Student: The target is isopentenyl-diphosphate delta-isomerase from Bacteroidota, possibly just one domain of it.

Target sequence: MERNKVILVDENDSVLGEMDKIDAHKQGHLHRAFSVFIFNNKGELLLQQRAEQKYHGAGLWTNTCCSHPQPGEDVLTSAEERLNHEMGLQSTLKFSHAFVYKSEVENNLIEHEYDHVFTGYIAGEPNINKDEVQDYKWMSLSEILEDIKNSPEIYTSWFKIALPQVIIDMEKNVL

Starting nanobody, numbered sequentially: EVQLVESGGGLVQAGGSLRLSCVASGITFDLDFMAWYRQPPGNERDWVATIFDEQTHYADSVKGRFTVSRDNAKNTLYLQMNSLEPEDTATYYCWDVLLKIWGQGTLVTVSS

Predicted starting complex, target first:
Amino acid sequence: MERNKVILVDENDSVLGEMDKIDAHKQGHLHRAFSVFIFNNKGELLLQQRAEQKYHGAGLWTNTCCSHPQPGEDVLTSAEERLNHEMGLQSTLKFSHAFVYKSEVENNLIEHEYDHVFTGYIAGEPNINKDEVQDYKWMSLSEILEDIKNSPEIYTSWFKIALPQVIIDMEKNVL
Amino acid sequence: EVQLVESGGGLVQAGGSLRLSCVASGITFDLDFMAWYRQPPGNERDWVATIFDEQTHYADSVKGRFTVSRDNAKNTLYLQMNSLEPEDTATYYCWDVLLKIWGQGTLVTVSS
């Protein structure tokens, strides 16, 4: 109940208002979102499998955590809070990039999001919230990229769009 | 063993165009995940463009002016650069993201 709104934005991420989450997805309105990518010290990415009761993307594999800030929430703070809620993790998140994404998904819904992408590190294991997340795994980046090519249908669309740029941005930190 | 060799750089006036090539040689090579970087004189390397499968991504400074593409039959990655500006002056490098291999670089100089 308490997380049933989205922040409506224009293509420059300027706030236009708020709307009921399901209504925004039915009408395809551009709204603010975030995606979190957590890595371990082996360079493996933590994936989650979305719970079967999620209103879209149920059962699909995706990045560590993603959701929508509620009206008045700072996007970074919201991302940190949702990471803890869904995966039982705390990490200092760094901004990677943002992109606009529009796609038709299940149940006549439309994803139309201004997605803020964050990366972070953790040394331990997640403690998943089974109401939101049904499974998790660690995968190397090369295995993920190959699996996306061979079995794209098991991954969410936003994950497949965001991942290449996340990899590029992480390499800047090493080089 | 595997080598990336860039070419097509040179001197061009502002507003002009160049097409850079990056030819891959060695054992079996897959151009699925490639990038272009550039290093302006006296500066660090900056990301320019990425190609992964059918996706392309561009730095804001080149968006709309540069296009990355590839020809797998020729083992060649391309960067088409239009509407060049003096700020585009740099040595351009191709980068294989998975193998972590740099090319040798090709110099582009844009004069006003």

Tutor: All structures and outcomes here are computed predictions, untested by experiment.

Student: Should I expect F to L at position 33, A to S at 35 and L to N at 98 to boost the nanobody's binding?

Tutor: No, expect a large decline. Originally, binder F33 in CDR1 rests against target L145, P164 and I167, L98 in CDR3 meets target S142 and L145, and framework A35 grazes target I168. The variant has no reliable pose. Lost hydrophobic contact may be responsible, but no single substitution can be blamed.

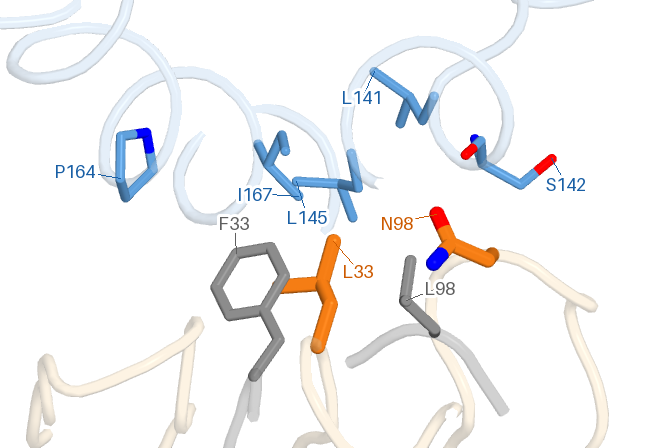
F to L at 33 and L to N at 98 near target L145, P164 and I167, with old side chains gray, new ones orange and target residues blue. Throughout, dashed lines are the polar contacts of just the one model drawn; the text follows the consensus of the predictions, so the two can differ.

Student: I claim that L to E at position 98 alone binds about as well as the starting design. True or false?

Tutor: False; it is predicted to bind worse, and the model cannot place it confidently. Putting a charge beside target L145 plausibly costs this design a useful hydrophobic contact.

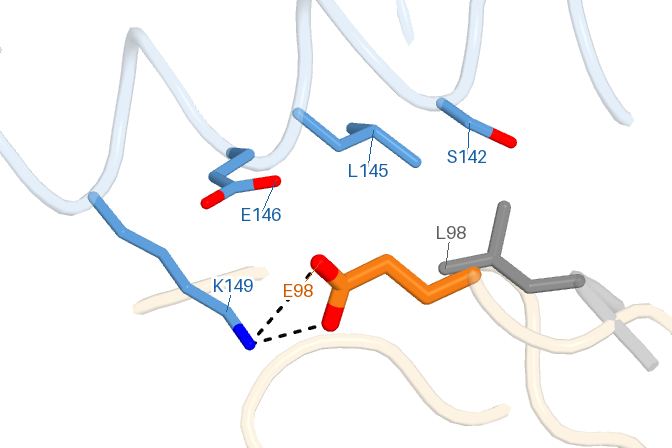
L to E at 98, with target S142, L145, E146 and K149.

Student: Does combining D to Y at position 32, F to W at 33 and F to D at 52 impair binding?

Tutor: Yes, predicted binding is severely impaired. The binder gives up D32, which forms a salt bridge with target K149, and both phenylalanines covering target L145 and P164, including F52 in CDR2. No dependable pose emerges, though aspartate seems ill suited to that nonpolar patch.

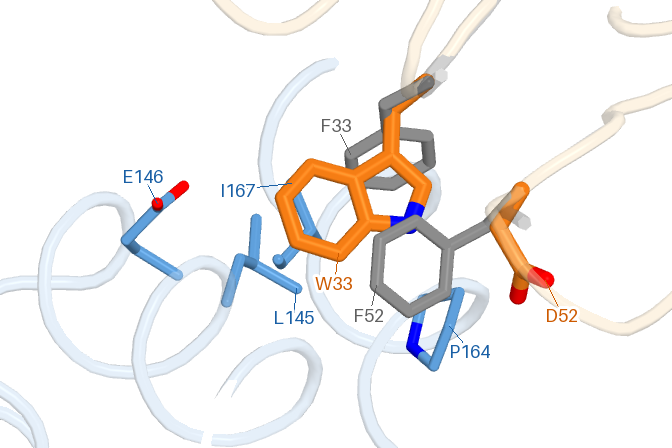
F to W at 33 and F to D at 52, overlaid on the earlier pose near target L145, P164 and I167.

Student: Would ordering D to N at position 30, F to I at 52 and W to D at 95 give me a better binder?

Tutor: No, a much worse one is predicted, with an uncertain pose. This removes binder D30's salt bridge to target K149, F52's ring, and W95's hydrogen bond from CDR3 to target E171. The new aspartate might also repel E171.

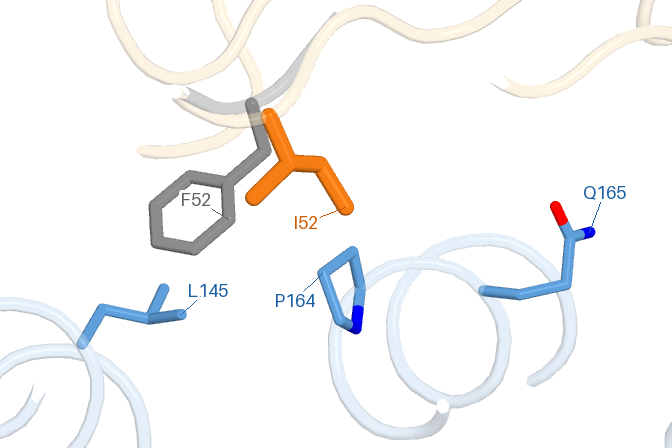
F to I at 52, overlaid on the earlier pose beside target L145, P164 and Q165.

Student: How does H to N at position 57 look for binding?

Tutor: Promising: predicted binding improves greatly, making this the best design so far. In CDR2, histidine brushes target I161 and Q165, while asparagine brushes only Q165. Binder Q55 shifts its hydrogen bond from the backbone of target K160 to that of I161. The loop may settle better, but these small changes hardly explain so large a gain.

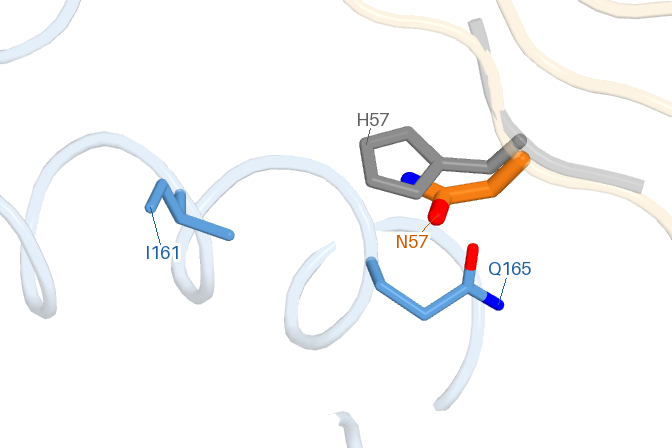
H to N at 57, with target I161 and Q165.

Student: Keeping N57, would T to S at position 28, Q to N at 55 and L to E at 98 help or hurt?

Tutor: They hurt, the model predicts. Binder position 28 makes no lasting contact either way. E98 keeps contact with target L145 and pairs with K149, and binder N57 gains a hydrogen bond to target Q165. However, the shorter N55 loses the backbone bond to target I161, which may help outweigh those gains.

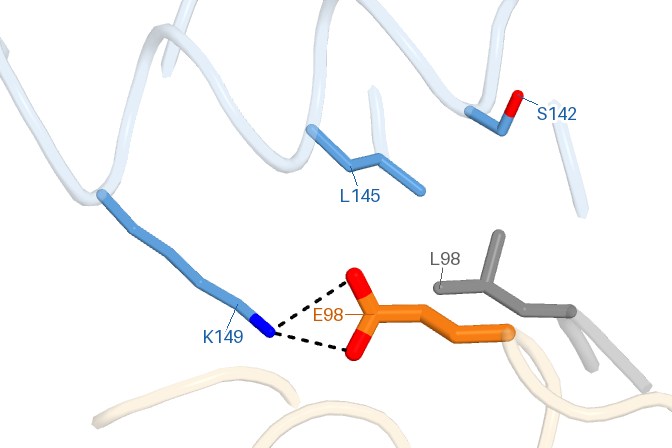
L to E at 98, with target S142, L145 and K149.

Student: Should I expect a boost from T to G at position 28, D to L at 53 and Q to I at 55?

Tutor: Yes, a boost is likely, and this becomes the best design so far. In CDR2, D53 has no steady partner, whereas L53 lies against target L145, I148 and K149. I55 trades a hydrogen bond for packing against target I161, and G28 stays clear. Added hydrophobic coverage probably helps, even though binder F33 loses touch with target L145.

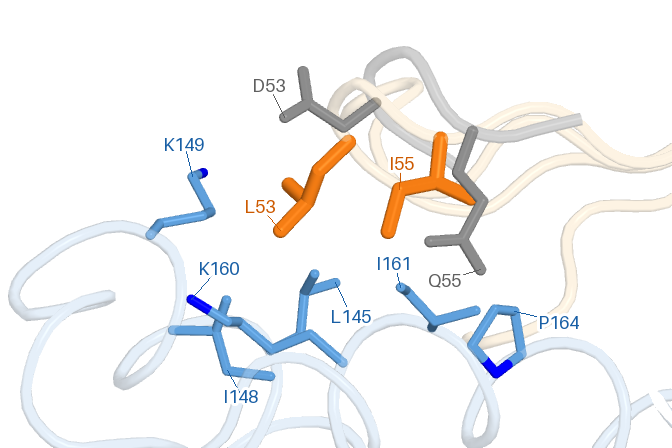
Q to I at 55 and D to L at 53, with target L145, I148, K149 and I161.

Student: I claim that adding D to Y at position 30, V to I at 97 and L to I at 98 leaves binding about equal. True or false?

Tutor: True, by prediction, so we keep the best design so far. Binder D30 now only skims target K149, while Y30 reaches target S142 and L145. I98 retains target L141 and S142 but loses L145, and position 97 remains marginal. The gain and loss may cancel.

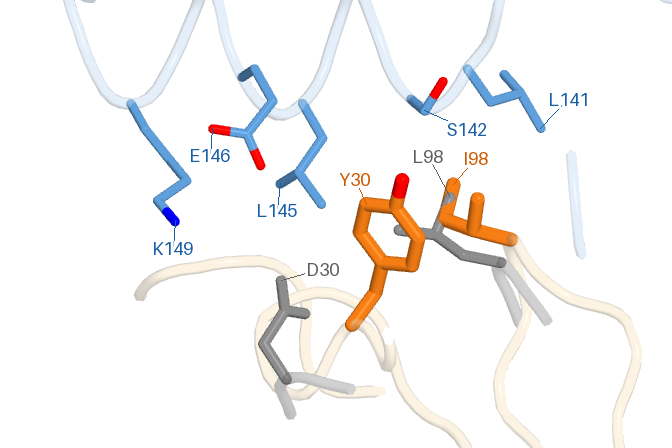
L to I at 98 and D to Y at 30, with target L141, S142, L145 and K149.

Student: Do D to Y at position 32, L to N at 53 and V to I at 97 impair binding?

Tutor: Yes, heavily, in the prediction. Binder Y32 still touches target K149 but cannot form a salt bridge, and N53 abandons the leucine's contacts. I97 settles against target I167, while binder F33 loses target P164 and I167 and regains L145. The lost charge pair and packing are plausible causes.

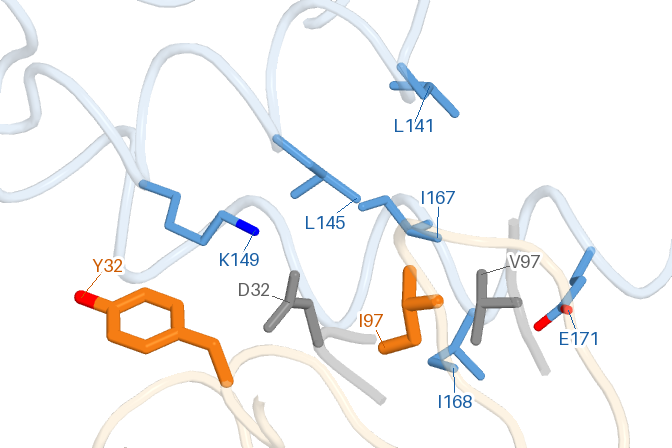
V to I at 97 and D to Y at 32, with target L145, K149, I167 and I168.

Student: Would ordering D to N at position 30, T to L at 50 and L to E at 98 get me a better binder?

Tutor: Yes, a better one is predicted, and all three carry forward. In CDR2, T50 touches only target I168, whereas L50 spans target P164, Q165 and I168. E98 gives up target L141 and S142, keeps L145 and forms a salt bridge with K149, which N30 still just grazes. Binder N57 gains a hydrogen bond to target Q165. Since E98 fares worse alone in the starting design, it either depends on its surroundings or is carried by the other substitutions.

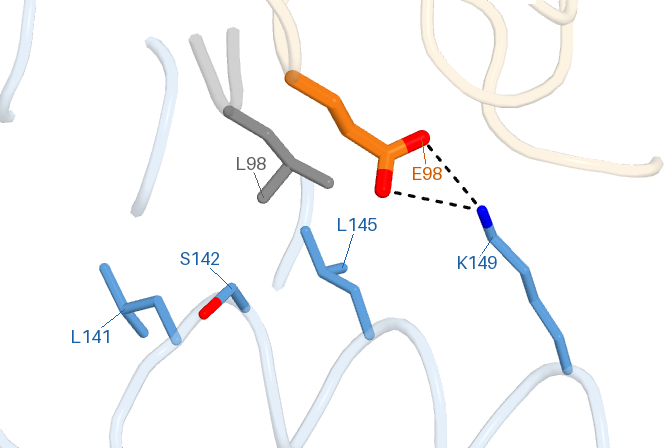
L to E at 98, with target L141, S142, L145 and K149.

Student: How do D to S at position 32, I to R at 55 and N to H at 57 look?

Tutor: Poor; predicted binding deteriorates sharply. Binder S32 reduces the salt bridge with target K149 to a hydrogen bond. R55 still touches target I161 but brings positive charge near target K160. H57 bonds to the backbone of target I161 instead of to Q165, and binder L50 loses target I168. Any of these could contribute.

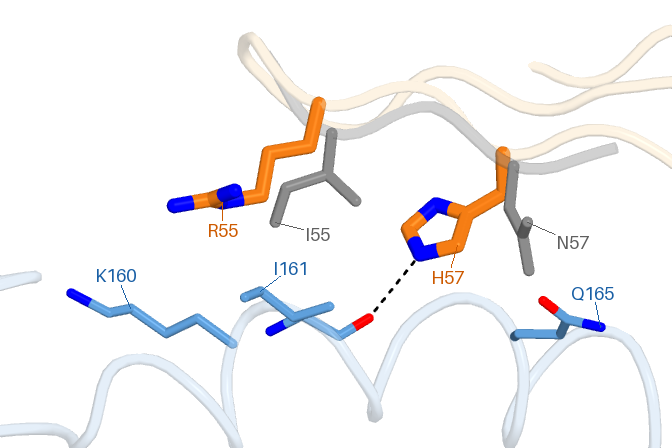
N to H at 57 and I to R at 55, with target K160, I161 and Q165.

Student: Would D to Q at position 32, F to K at 33 and F to W at 52 help or hurt?

Tutor: They are expected to hurt badly, and no trustworthy pose appears. Glutamine removes the charge facing target K149, lysine puts a charge where binder F33 meets target L145, P164 and I167, and tryptophan may crowd the space F52 fills.

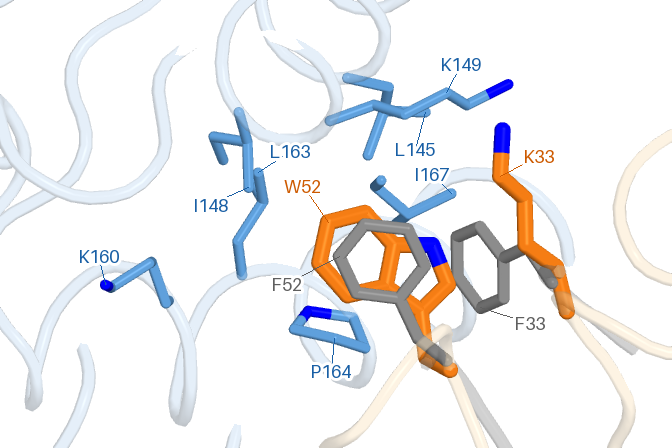
F to W at 52 and F to K at 33, with target L145, I148, P164 and I167.

Student: Should I expect F to W at position 33, I to L at 55 and K to Y at 100 to boost binding?

Tutor: No, expect a steep decline. Binder W33 adds target L141 and L163 to the phenylalanine's contacts, but the pose shifts. L55 only skims target I161, and in CDR3, Y100 replaces lysine's salt bridge to target E171 with a hydrogen bond. Binder W95 loses its bond to target E171, and E98 its bridge to K149. Extra packing apparently cannot repay those losses.

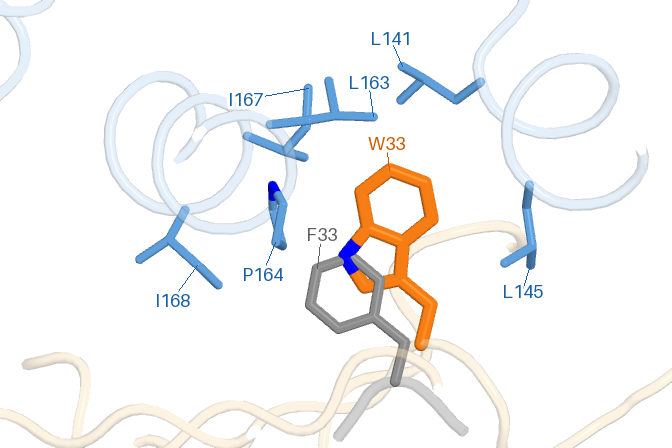
F to W at 33, with target L141, L145, L163, P164 and I167.

Student: I claim that N to L at position 57, W to I at 95 and V to W at 97 bind about as well as the best design so far. True or false?

Tutor: False; predicted binding is far worse. Binder L57 swaps its hydrogen bond to target Q165 for packing, and I95 loses the tryptophan's hold on target E171 and L175. W97 presses against target I167, I168 and L175, where valine makes little contact. The binder shifts, and F33 leaves target P164 and I167, perhaps displaced by the relocated bulk.

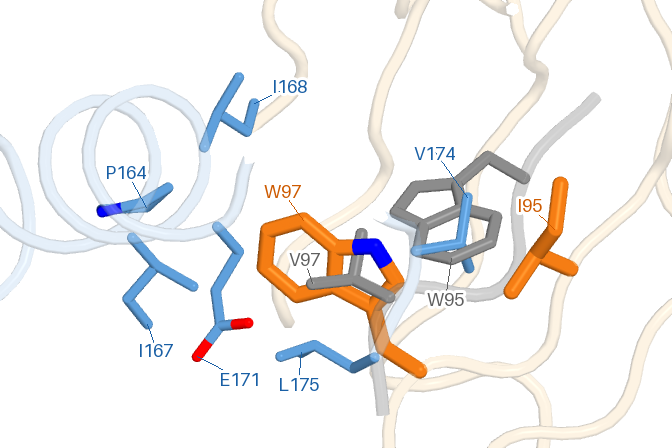
V to W at 97 and W to I at 95, with target I167, I168, E171 and L175.

Student: Does D to E at position 32 impair binding?

Tutor: No; predicted binding is left intact, and we keep D32. Both acids lie against target K149 and form the salt bridge, suggesting that charge matters more here than length.

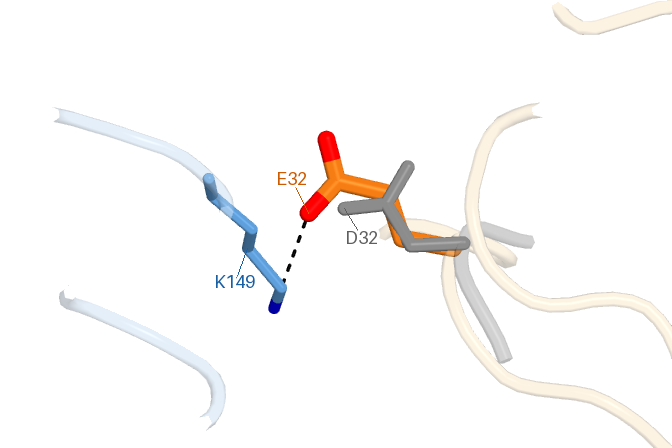
D to E at 32, with target K149.

Student: Would ordering L to V at position 50, F to P at 52 and L to M at 53 improve on what I have?

Tutor: No, expect a much worse binder, in a different pose. Binder V50 loses target Q165 and I168, P52 sits by target K160 and I161 instead of L145, I148 and P164, and M53 extends beyond target K149 to I148 and P152. Smaller side chains and a proline probably reshape how CDR2 fits.

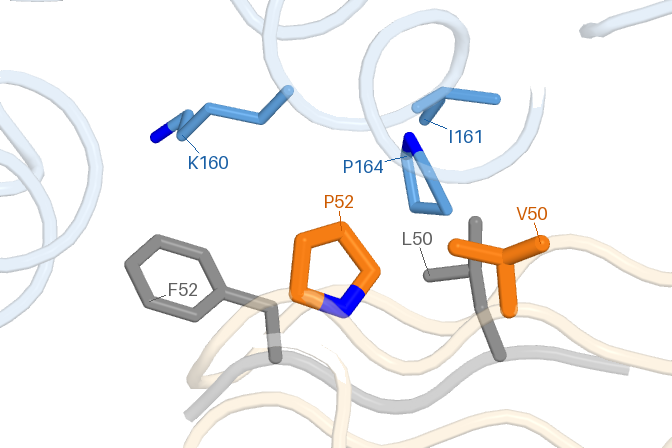
F to P at 52 and L to V at 50, with the old binder overlaid on the new pose near target K160, I161 and P164.

Student: How does L to R at position 99 look?

Tutor: Unremarkable, with predicted binding about unchanged, so L99 stays. Neither side chain at this CDR3 position steadily touches the target, which probably explains the tolerance.

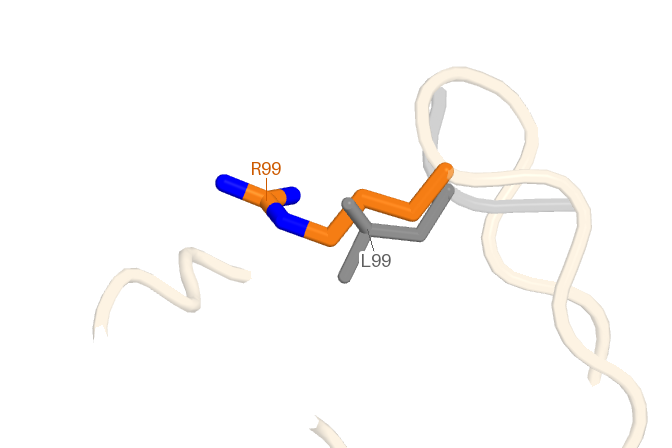
L to R at 99, with no target residue near enough to draw.

Student: Would F to V at position 52 help or hurt?

Tutor: It hurts greatly, by prediction. The ring covers target L145, I148 and P164, while valine merely grazes K160 and P164. The pose shifts, binder F33 loses target P164 and I167, and D32 loses its packing against K149. This lone substitution suggests that F52 also holds its neighbours' contacts in place.

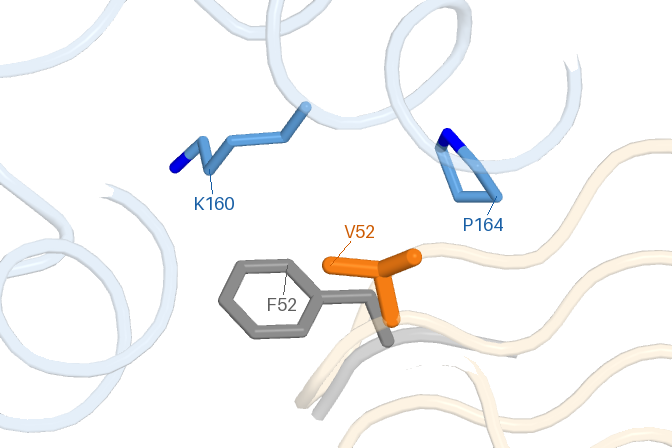
F to V at 52, with the old binder overlaid on the new pose near target K160 and P164.

Student: Which design is best overall?

Tutor: The one from step ten, with a confidently modelled interface and far better predicted binding than the start. It carries G28, N30, L50, L53, I55, N57 and E98.

Final sequence: EVQLVESGGGLVQAGGSLRLSCVASGIGFNLDFMAWYRQPPGNERDWVALIFLEITNYADSVKGRFTVSRDNAKNTLYLQMNSLEPEDTATYYCWDVELKIWGQGTLVTVSS

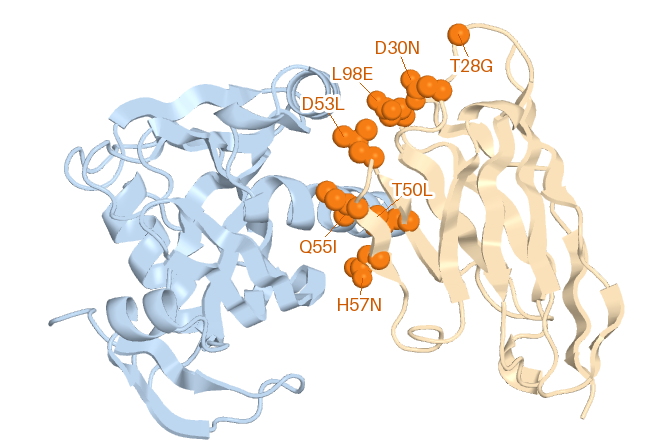
The final complex, with the target pale blue, the binder pale orange and side chains that differ from the start as orange spheres.

Student: What does this target want from a binder?

Tutor: The predictions favor hydrophobic coverage of its helical face, edged with polar partners. Binder F33 and F52 cover target L145, I148, P164 and I167, with F52 the best supported individually. Aliphatic L50, L53 and I55 extend the coverage, while framework W47 and W102 meet target I168 and L175.

At the edges, they favor an acid at binder position 32 for target K149, asparagine at 57 near target Q165, and W95 and K100 for target E171. E98 also pairs with target K149, though its own benefit is unproven.

They disfavor shrinking F52 and, on evidence from combined substitutions only, putting charge on the hydrophobic patch, removing the acid at 32, or adding bulk that shifts the pose.